# Mutating a nanobody against a DUF3024 domain-containing protein

Target, a DUF3024 domain-containing protein from Bacillota: MVLNELIRRRVEKLLGDYCENRIPMHVRNKIKLGYGIRGNSVTLFEERKSYQGEEWIKTNIAQFRYNQDDNKWSLYWWRHTGRWYRYEDVKPNSNFEVLLEEVEKDPLCIFWG

Starting nanobody, numbered sequentially along the chain: QVQLVEYGGGSVQAGGYLRLSCVASGSDFDFYNMGWYRQAPGKERELVASILSRGGTKYADSVKGRFTISRDNAKNTVYLQMNSLKPEDTAVYYCAARLGLDREYDYWGQGTQVTVSS

The two are predicted to dock like this:
Amino acid sequence: MVLNELIRRRVEKLLGDYCENRIPMHVRNKIKLGYGIRGNSVTLFEERKSYQGEEWIKTNIAQFRYNQDDNKWSLYWWRHTGRWYRYEDVKPNSNFEVLLEEVEKDPLCIFWG
Amino acid sequence: QVQLVEYGGGSVQAGGYLRLSCVASGSDFDFYNMGWYRQAPGKERELVASILSRGGTKYADSVKGRFTISRDNAKNTVYLQMNSLKPEDTAVYYCAARLGLDREYDYWGQGTQVTVSS
């Protein structure tokens, strides 16, 4: 199946919990995390409130792409130039959590920095 | 919403050291990414060091190994320990804070002068 139901439900649980737990309650009126699923791609993003206005500014953080040919996820990072780049320090992995943990640890300071 | 005040600037001989501090007002400090920037006369403002809310650090090549950035969230304070100072480190040093990942700093301090004489 194209991003079958079990995979989708697992991703929604993991990212839902991640987004909910990562942002302390006292700052959620200014910043929050979200995710979107489109086809085989899952995008993690941040939204923050503009200091000068009431508008929310969206910034991409990471993208997880599922390859049906080998049943593995690949990790991408967002460059400020407006393009996704392959994150080479972690190989494609069938376990979505391995890639999410890499994003959280952020050893190269490119996802959160 | 956030005000930043730098302390610890001054004059020192080459080879000396200084410790800058930046005290932030507000309850959100522990979530801000913080940076130290500097600007010498006639030069563009440049990043010296940054520290993420979660502790990751980055340094300009020109200061790596000599400067250390750190933070104390209980005191709403970020520090810059500057060792082995050189005349080329002479500049106004600015503390800056950003909440989001869009690389624009939302808040800036007024700056503190650092002068390193040979």

All structures and binding outcomes here are computed predictions, not laboratory measurements.

## Round 1: Phe31Tyr + Gly56Arg

The binder's Phe31, in CDR1, rests on target Ile23 and Pro24, while Gly56, in CDR2, grazes target Cys109. Would you expect Phe31Tyr + Gly56Arg to help engagement?

Yes, predicted binding improves greatly, making this the current lead. Tyr31 lies against target Pro24, Val27 and Ile31, Arg56 packs on Cys109, and binder Asp30 and Leu99 gain hydrogen bonds. Fuller coverage of both loop patches may explain it, though neither mutation can be credited alone.

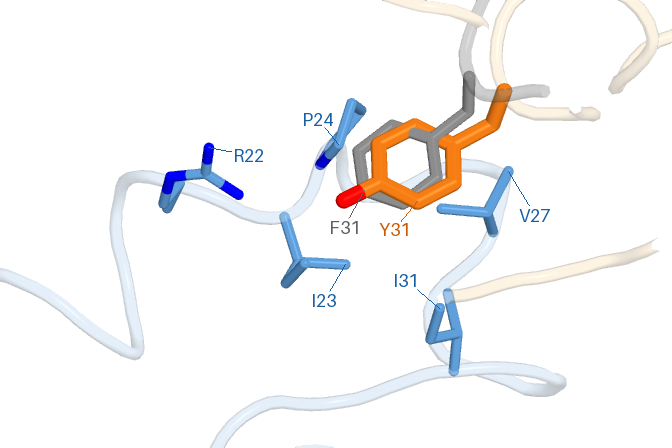
Phe31Tyr near target Pro24, Val27 and Ile31, with the old side chain gray, the new one orange and target residues blue. The close-ups each come from a single predicted structure, whose polar contacts are dashed; the description keeps to bonds found in a majority of the models.

## Round 2: Arg56Gly + Tyr107Pro

The binder's Arg56 contacts target Cys109, and Tyr107, in CDR3, leans on target Tyr51. Would swapping the current lead for Arg56Gly + Tyr107Pro be an improvement?

No, the prediction is a large setback. Gly56 hardly reaches Cys109, Pro107 finds no lasting partner, and binder Asp106 loses its salt bridge to target Arg48. Both mutations remove contact surface, and proline may also distort CDR3.

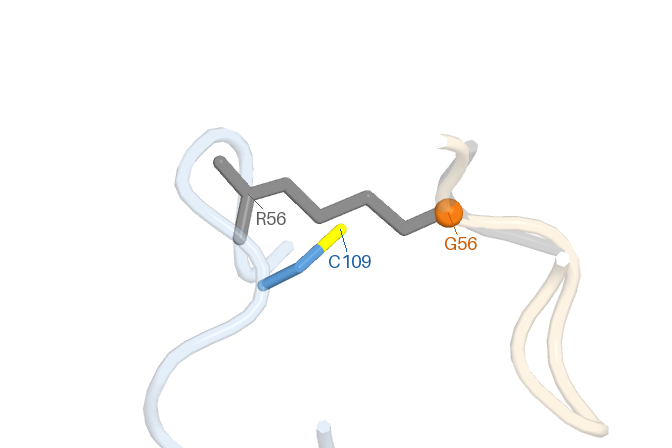
Arg56Gly beside target Cys109, with the old binder superimposed on the new pose.

## Round 3: Leu99Phe + Leu101Met

In the binder's CDR3, Leu99 touches target Lys30, Ile31 and Arg48, and Leu101 sits against Glu46, Thr59, Ile61 and Trp112. Should we keep Leu99Phe + Leu101Met, cut it, or be indifferent?

Cut it, as predicted binding worsens. Met101 keeps the same partners, while Phe99 trades packing on Arg48 for Val27. Such similar contacts leave the decline unexplained.

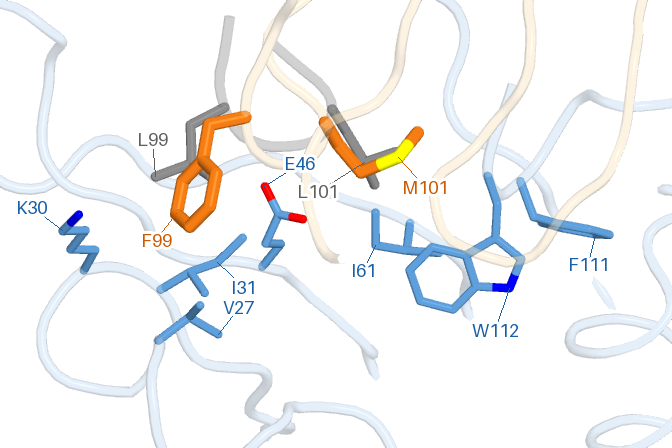
Leu99Phe + Leu101Met among target Lys30, Ile31, Glu46 and Trp112.

## Round 4: Tyr31Trp

The binder's Tyr31 covers target Pro24, Val27 and Ile31. Would Tyr31Trp compromise the hold?

Yes, the modelled hold weakens. Trp31 reaches target Ile23 but leaves Ile31, and binder Asp30 loses its hydrogen bond to target His26. The larger ring probably fits this hydrophobic patch less well.

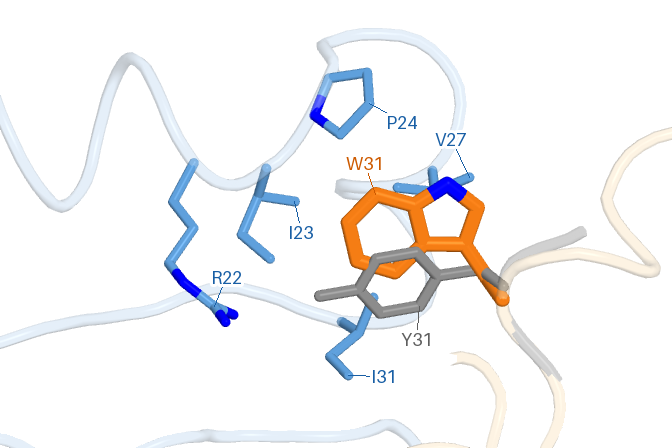
Tyr31Trp near target Ile23, Pro24, Val27 and Ile31.

## Round 5: Arg56Gly + Asp106Thr

The binder's Arg56 lies on target Cys109, and its Asp106, in CDR3, pairs with target Arg48 and touches Tyr51. Should Arg56Gly + Asp106Thr help it engage?

No, predicted engagement is far poorer, with no reliable binding position from which to read contacts. Both variants that restore Gly56 fare badly, hinting that arginine matters, but each carries another mutation.

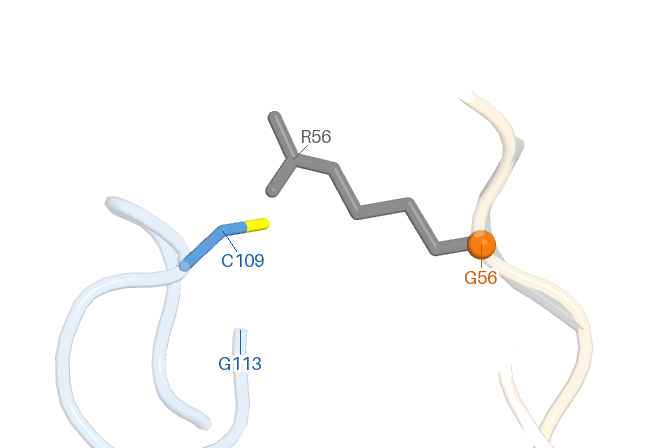
Arg56Gly near target Cys109 and Gly113, with the variant overlaid on the earlier pose.

## Round 6: Asp106Tyr

The current lead's Asp106 still meets target Arg48 and Tyr51. Would Asp106Tyr on its own give a better candidate?

No, it is a major predicted setback. Tyr106 touches Tyr51, but the salt bridge goes, as does binder Leu99's backbone hydrogen bond to Arg48. The ring's bulk may displace CDR3, so the lost charge need not be the cause.

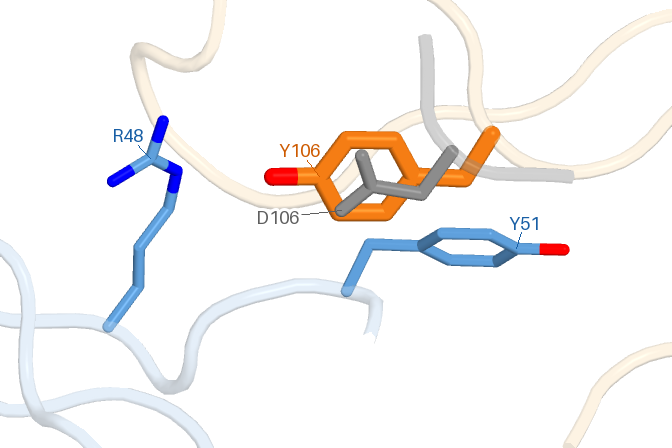
Binder Asp106Tyr beside target Arg48 and Tyr51.

## Round 7: Leu101Ala + Tyr105Asn

The binder's Leu101 packs against target Glu46, Thr59, Ile61 and Trp112, while Tyr105, also in CDR3, has no consistent target contact. What is the call on Leu101Ala + Tyr105Asn?

Keep it: predicted binding improves, and this becomes the current lead. Ala101 retains only Trp112 and a backbone hydrogen bond to Glu46, and Asn105 makes no regular contact. Binder Arg56, however, gains a salt bridge to the target's Asp106 and a hydrogen bond to the Gly113 backbone. Smaller side chains may let the binder settle differently, though either mutation could be responsible.

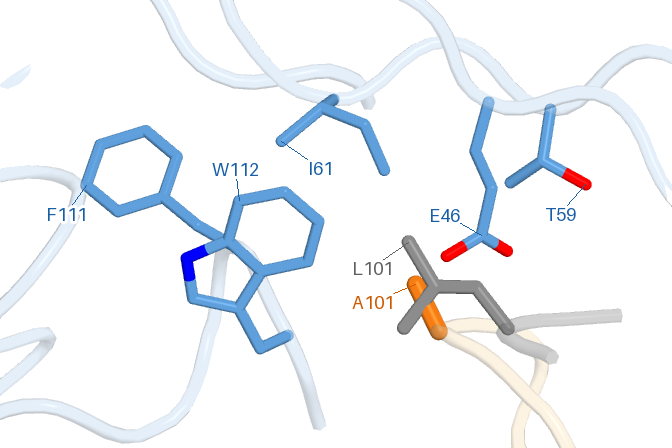
Leu101Ala near target Glu46, Thr59, Ile61 and Trp112.

## Round 8: Lys58Asn + Ala101Phe

The binder's Lys58, in CDR2, rests on target Cys109, and Ala101 meets target Glu46 and Trp112. Is Lys58Asn + Ala101Phe likely to loosen the grip?

Yes, the predicted grip is much weaker, and no trustworthy arrangement emerges. Phenylalanine may crowd the site by Trp112, or the shorter asparagine may miss Cys109.

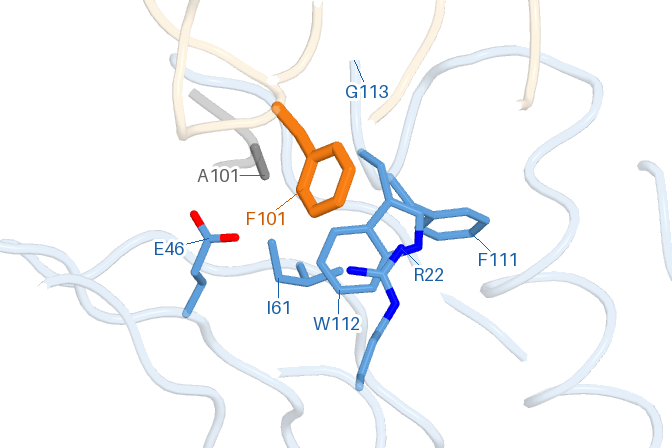
Ala101Phe near target Glu46, Ile61 and Trp112, with the variant placed on the earlier pose.

## Round 9: Asp28Thr + Tyr31Met

In CDR1, binder Asp28 forms a salt bridge with target Lys30, and Tyr31 spans target Ile23, Pro24, Val27 and Ile31. Would you expect Asp28Thr + Tyr31Met to aid engagement?

No, it is predicted to hinder it severely. Thr28 touches Val27 but offers Lys30 only a hydrogen bond, and Met31 keeps just Pro24 and Val27. Binder Arg56 also loses its links to target Asp106 and Gly113. Giving up a charge pair and a broad ring together plausibly weakens CDR1's anchorage.

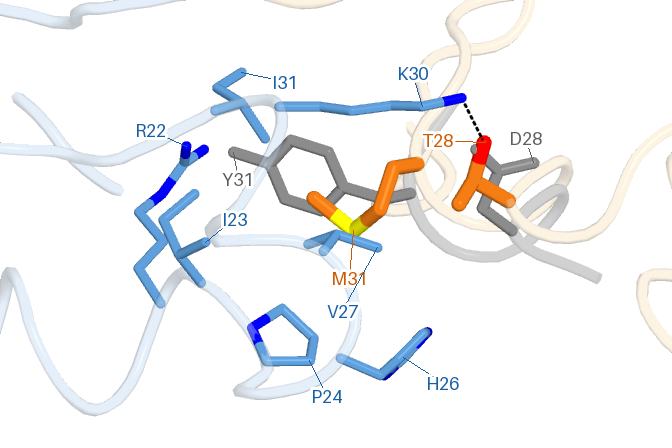
Asp28Thr + Tyr31Met near target Pro24, Val27, Lys30 and Ile31.

## Round 10: Arg54Gly + Tyr107His

The binder's Arg54, in CDR2, pairs with the target's Glu104 and lies against the like-charged Arg22, both in helices. Binder Tyr107 contacts target Tyr51. Would Arg54Gly + Tyr107His improve on the current lead?

No, the computed result is a setback. His107 still meets Tyr51, but Gly54 holds nothing, and binder Arg98 loses its hydrogen bond to the target Trp112 backbone. The missing arginine is a plausible cause, though histidine may contribute.

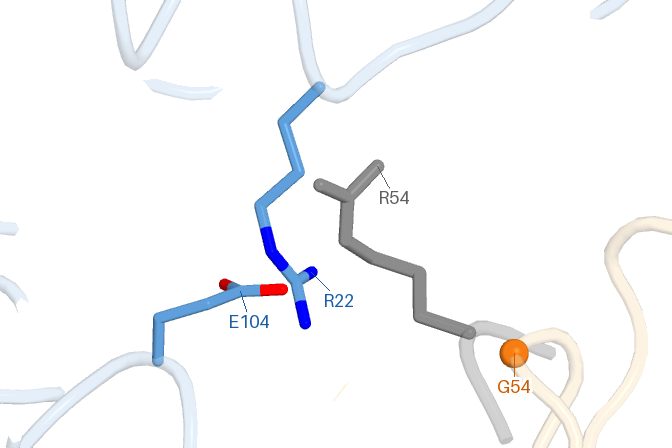
Arg54Gly near target Arg22 and Glu104.

## Round 11: Asp28Glu + Arg103Lys

Binder Asp28 pairs with target Lys30, while Arg103, in CDR3, hydrogen bonds to the target Cys109 backbone and touches Gly113. Is Asp28Glu + Arg103Lys one to keep or cut?

Cut it, because predicted binding declines. Glu28 preserves the salt bridge and adds packing on Val27 and Lys30, but Lys103 only brushes Cys109 and Gly113. Both charges are conserved, so side-chain reach and shape probably matter.

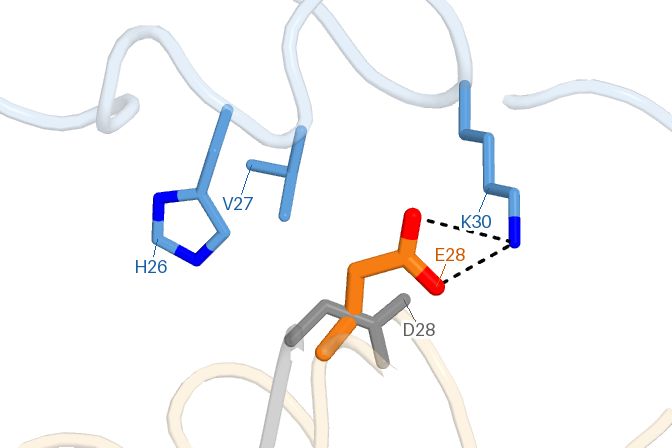
Asp28Glu near target His26, Val27 and Lys30.

## Round 12: Leu52Asp + Leu99Trp

The binder's Leu52, in CDR2, skims target Trp112 and Gly113, and Leu99 lies on target Lys30 and Ile31. Would Leu52Asp + Leu99Trp put the hold at risk?

Yes, the predicted hold deteriorates sharply, leaving no dependable pose. Aspartate brings negative charge near the target's hydrophobic Trp112, and tryptophan may be too large at 99. Either could be the obstacle.

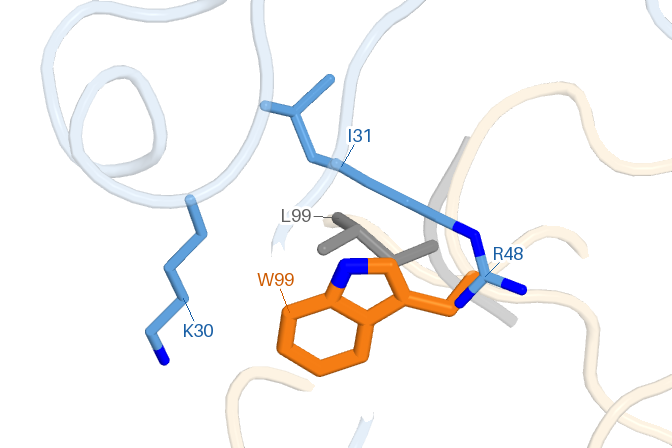
Leu99Trp near target Lys30, Ile31 and Arg48.

## Round 13: Arg54Gly

The current lead's Arg54 sits between target Glu104 and Arg22. Should Arg54Gly alone help the binder engage?

No, it is expected to hinder engagement. Gly54 has no stable partner, binder Lys58 leaves target Cys109, and Arg98 again loses its bond to Trp112. With this mutation isolated, the arginine's salt bridge and packing appear to outweigh any repulsion from Arg22.

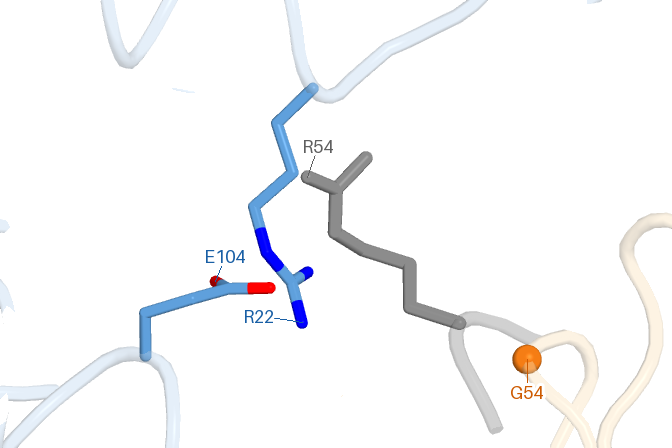
Arg54Gly beside target Arg22 and Glu104.

## Round 14: Ala101Ile + Asp106Trp

Binder Ala101 meets target Glu46 and Trp112, and binder Asp106 pairs with target Arg48. Would moving to Ala101Ile + Asp106Trp be a step forward?

No, it is a large predicted step back, without a credible docked structure. Both mutations add bulk to CDR3. Crowding would fit the earlier variants with Phe101 or Tyr106, but the two effects cannot be separated here.

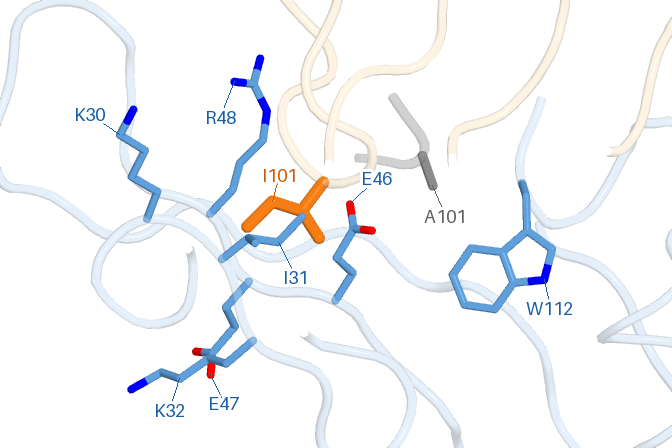
Ala101Ile near target Glu46, Arg48 and Trp112, with the variant superimposed on the earlier pose.

## Round 15: Gly100Glu + Arg103Thr

In CDR3, binder Gly100 lightly touches target Ile31, Glu46 and Trp112, and Arg103 contacts target Cys109 and Gly113. What is the verdict on Gly100Glu + Arg103Thr?

Cut it: predicted binding is far worse, and the binder's placement is uncertain. Glutamate could crowd the site and repel Glu46, while threonine probably lacks arginine's reach.

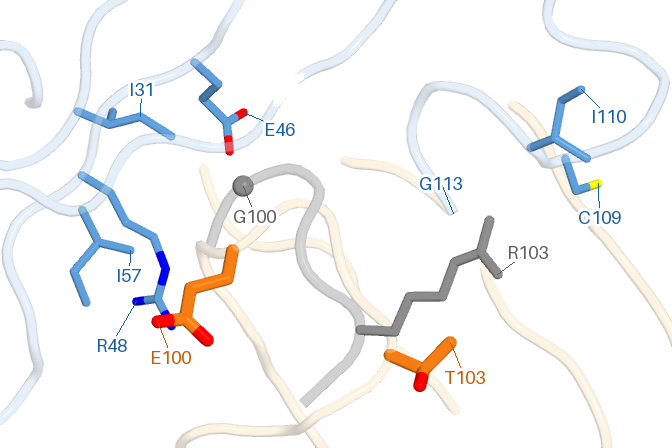
Gly100Glu + Arg103Thr near target Ile31, Glu46, Cys109 and Gly113, with the variant overlaid on the earlier pose.

## Round 16: Arg56His

The binder's Arg56 packs on target Cys109, pairs with the target's Asp106 and hydrogen bonds to the Gly113 backbone. Would Arg56His compromise the hold?

Yes, the predicted hold slackens. His56 keeps Cys109 and bonds to the backbone of target Asp106, but the salt bridge and the Gly113 bond disappear. Binder Arg98 and Arg103 lose hydrogen bonds too. Shorter and mostly neutral, histidine seems unable to span this loop as arginine does.

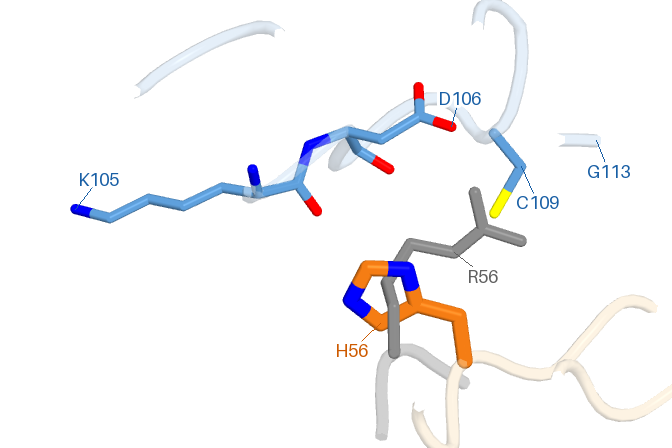
Arg56His near target Asp106, Cys109 and Gly113.

## Round 17: Asp106Ala

The binder's own Asp106 forms a salt bridge with target Arg48. Would you expect Asp106Ala to help engagement?

Yes, predicted binding improves greatly, and this becomes the current lead. Ala106 packs on target Tyr51, and binder Leu99 gains both packing and a backbone hydrogen bond there. The gain comes although binder Arg103 loses its bond to Cys109 and Asp102 nears the like-charged target Glu46.

Arg48 is still paired with binder Asp102 and Glu104, so the lost salt bridge seems dispensable. A small nonpolar side chain probably lets CDR3 close against Tyr51, which would also fit the poor showing of variants with the larger threonine, tyrosine and tryptophan.

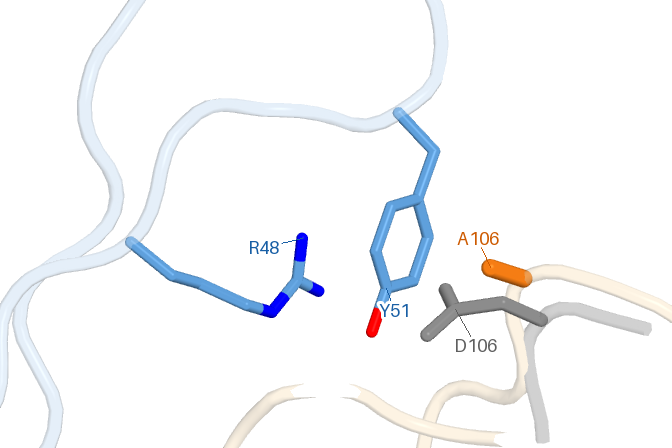
Binder Asp106Ala beside target Arg48 and Tyr51.

## What does this target want from a binder?

The best design carries Phe31Tyr + Gly56Arg + Leu101Ala + Tyr105Asn + Asp106Ala. It has a confidently modelled interface and is predicted to bind far better than the starting nanobody.

Its sequence: QVQLVEYGGGSVQAGGYLRLSCVASGSDFDYYNMGWYRQAPGKERELVASILSRGRTKYADSVKGRFTISRDNAKNTVYLQMNSLKPEDTAVYYCAARLGADRENAYWGQGTQVTVSS

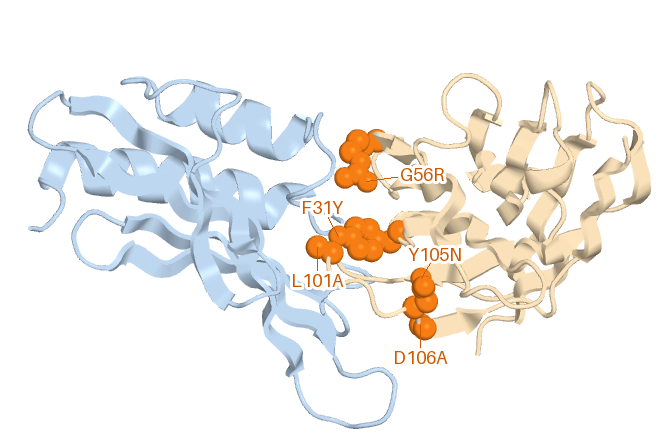
The final complex, with the target pale blue, the binder pale orange and side chains that differ from the start as orange spheres.

In CDR1, the predictions favor tyrosine at 31, over the target's hydrophobic Ile23, Pro24, Val27 and Ile31, with an acidic residue at 28 facing Lys30. In CDR2 they favor long, positive side chains: Arg54 for target Glu104, and Arg56 for target Asp106, Cys109 and Gly113. Single mutations support both arginines.

In CDR3 they favor a compact fit. Binder Leu99 covers target Lys30, Ile31 and Tyr51, Ala101 sits by Trp112, and Ala106 meets Tyr51. Binder Asp102 and Glu104 supply negative charge for target Arg48, while Arg98 bonds to the Trp112 backbone.

The predictions argue against tryptophan at binder position 31, tyrosine at 106, and shortening either CDR2 arginine. More tentatively, since the evidence comes from paired mutations, they disfavor extra bulk at 99 to 101, acids at 52 or 100, replacing Arg103, and proline at 107.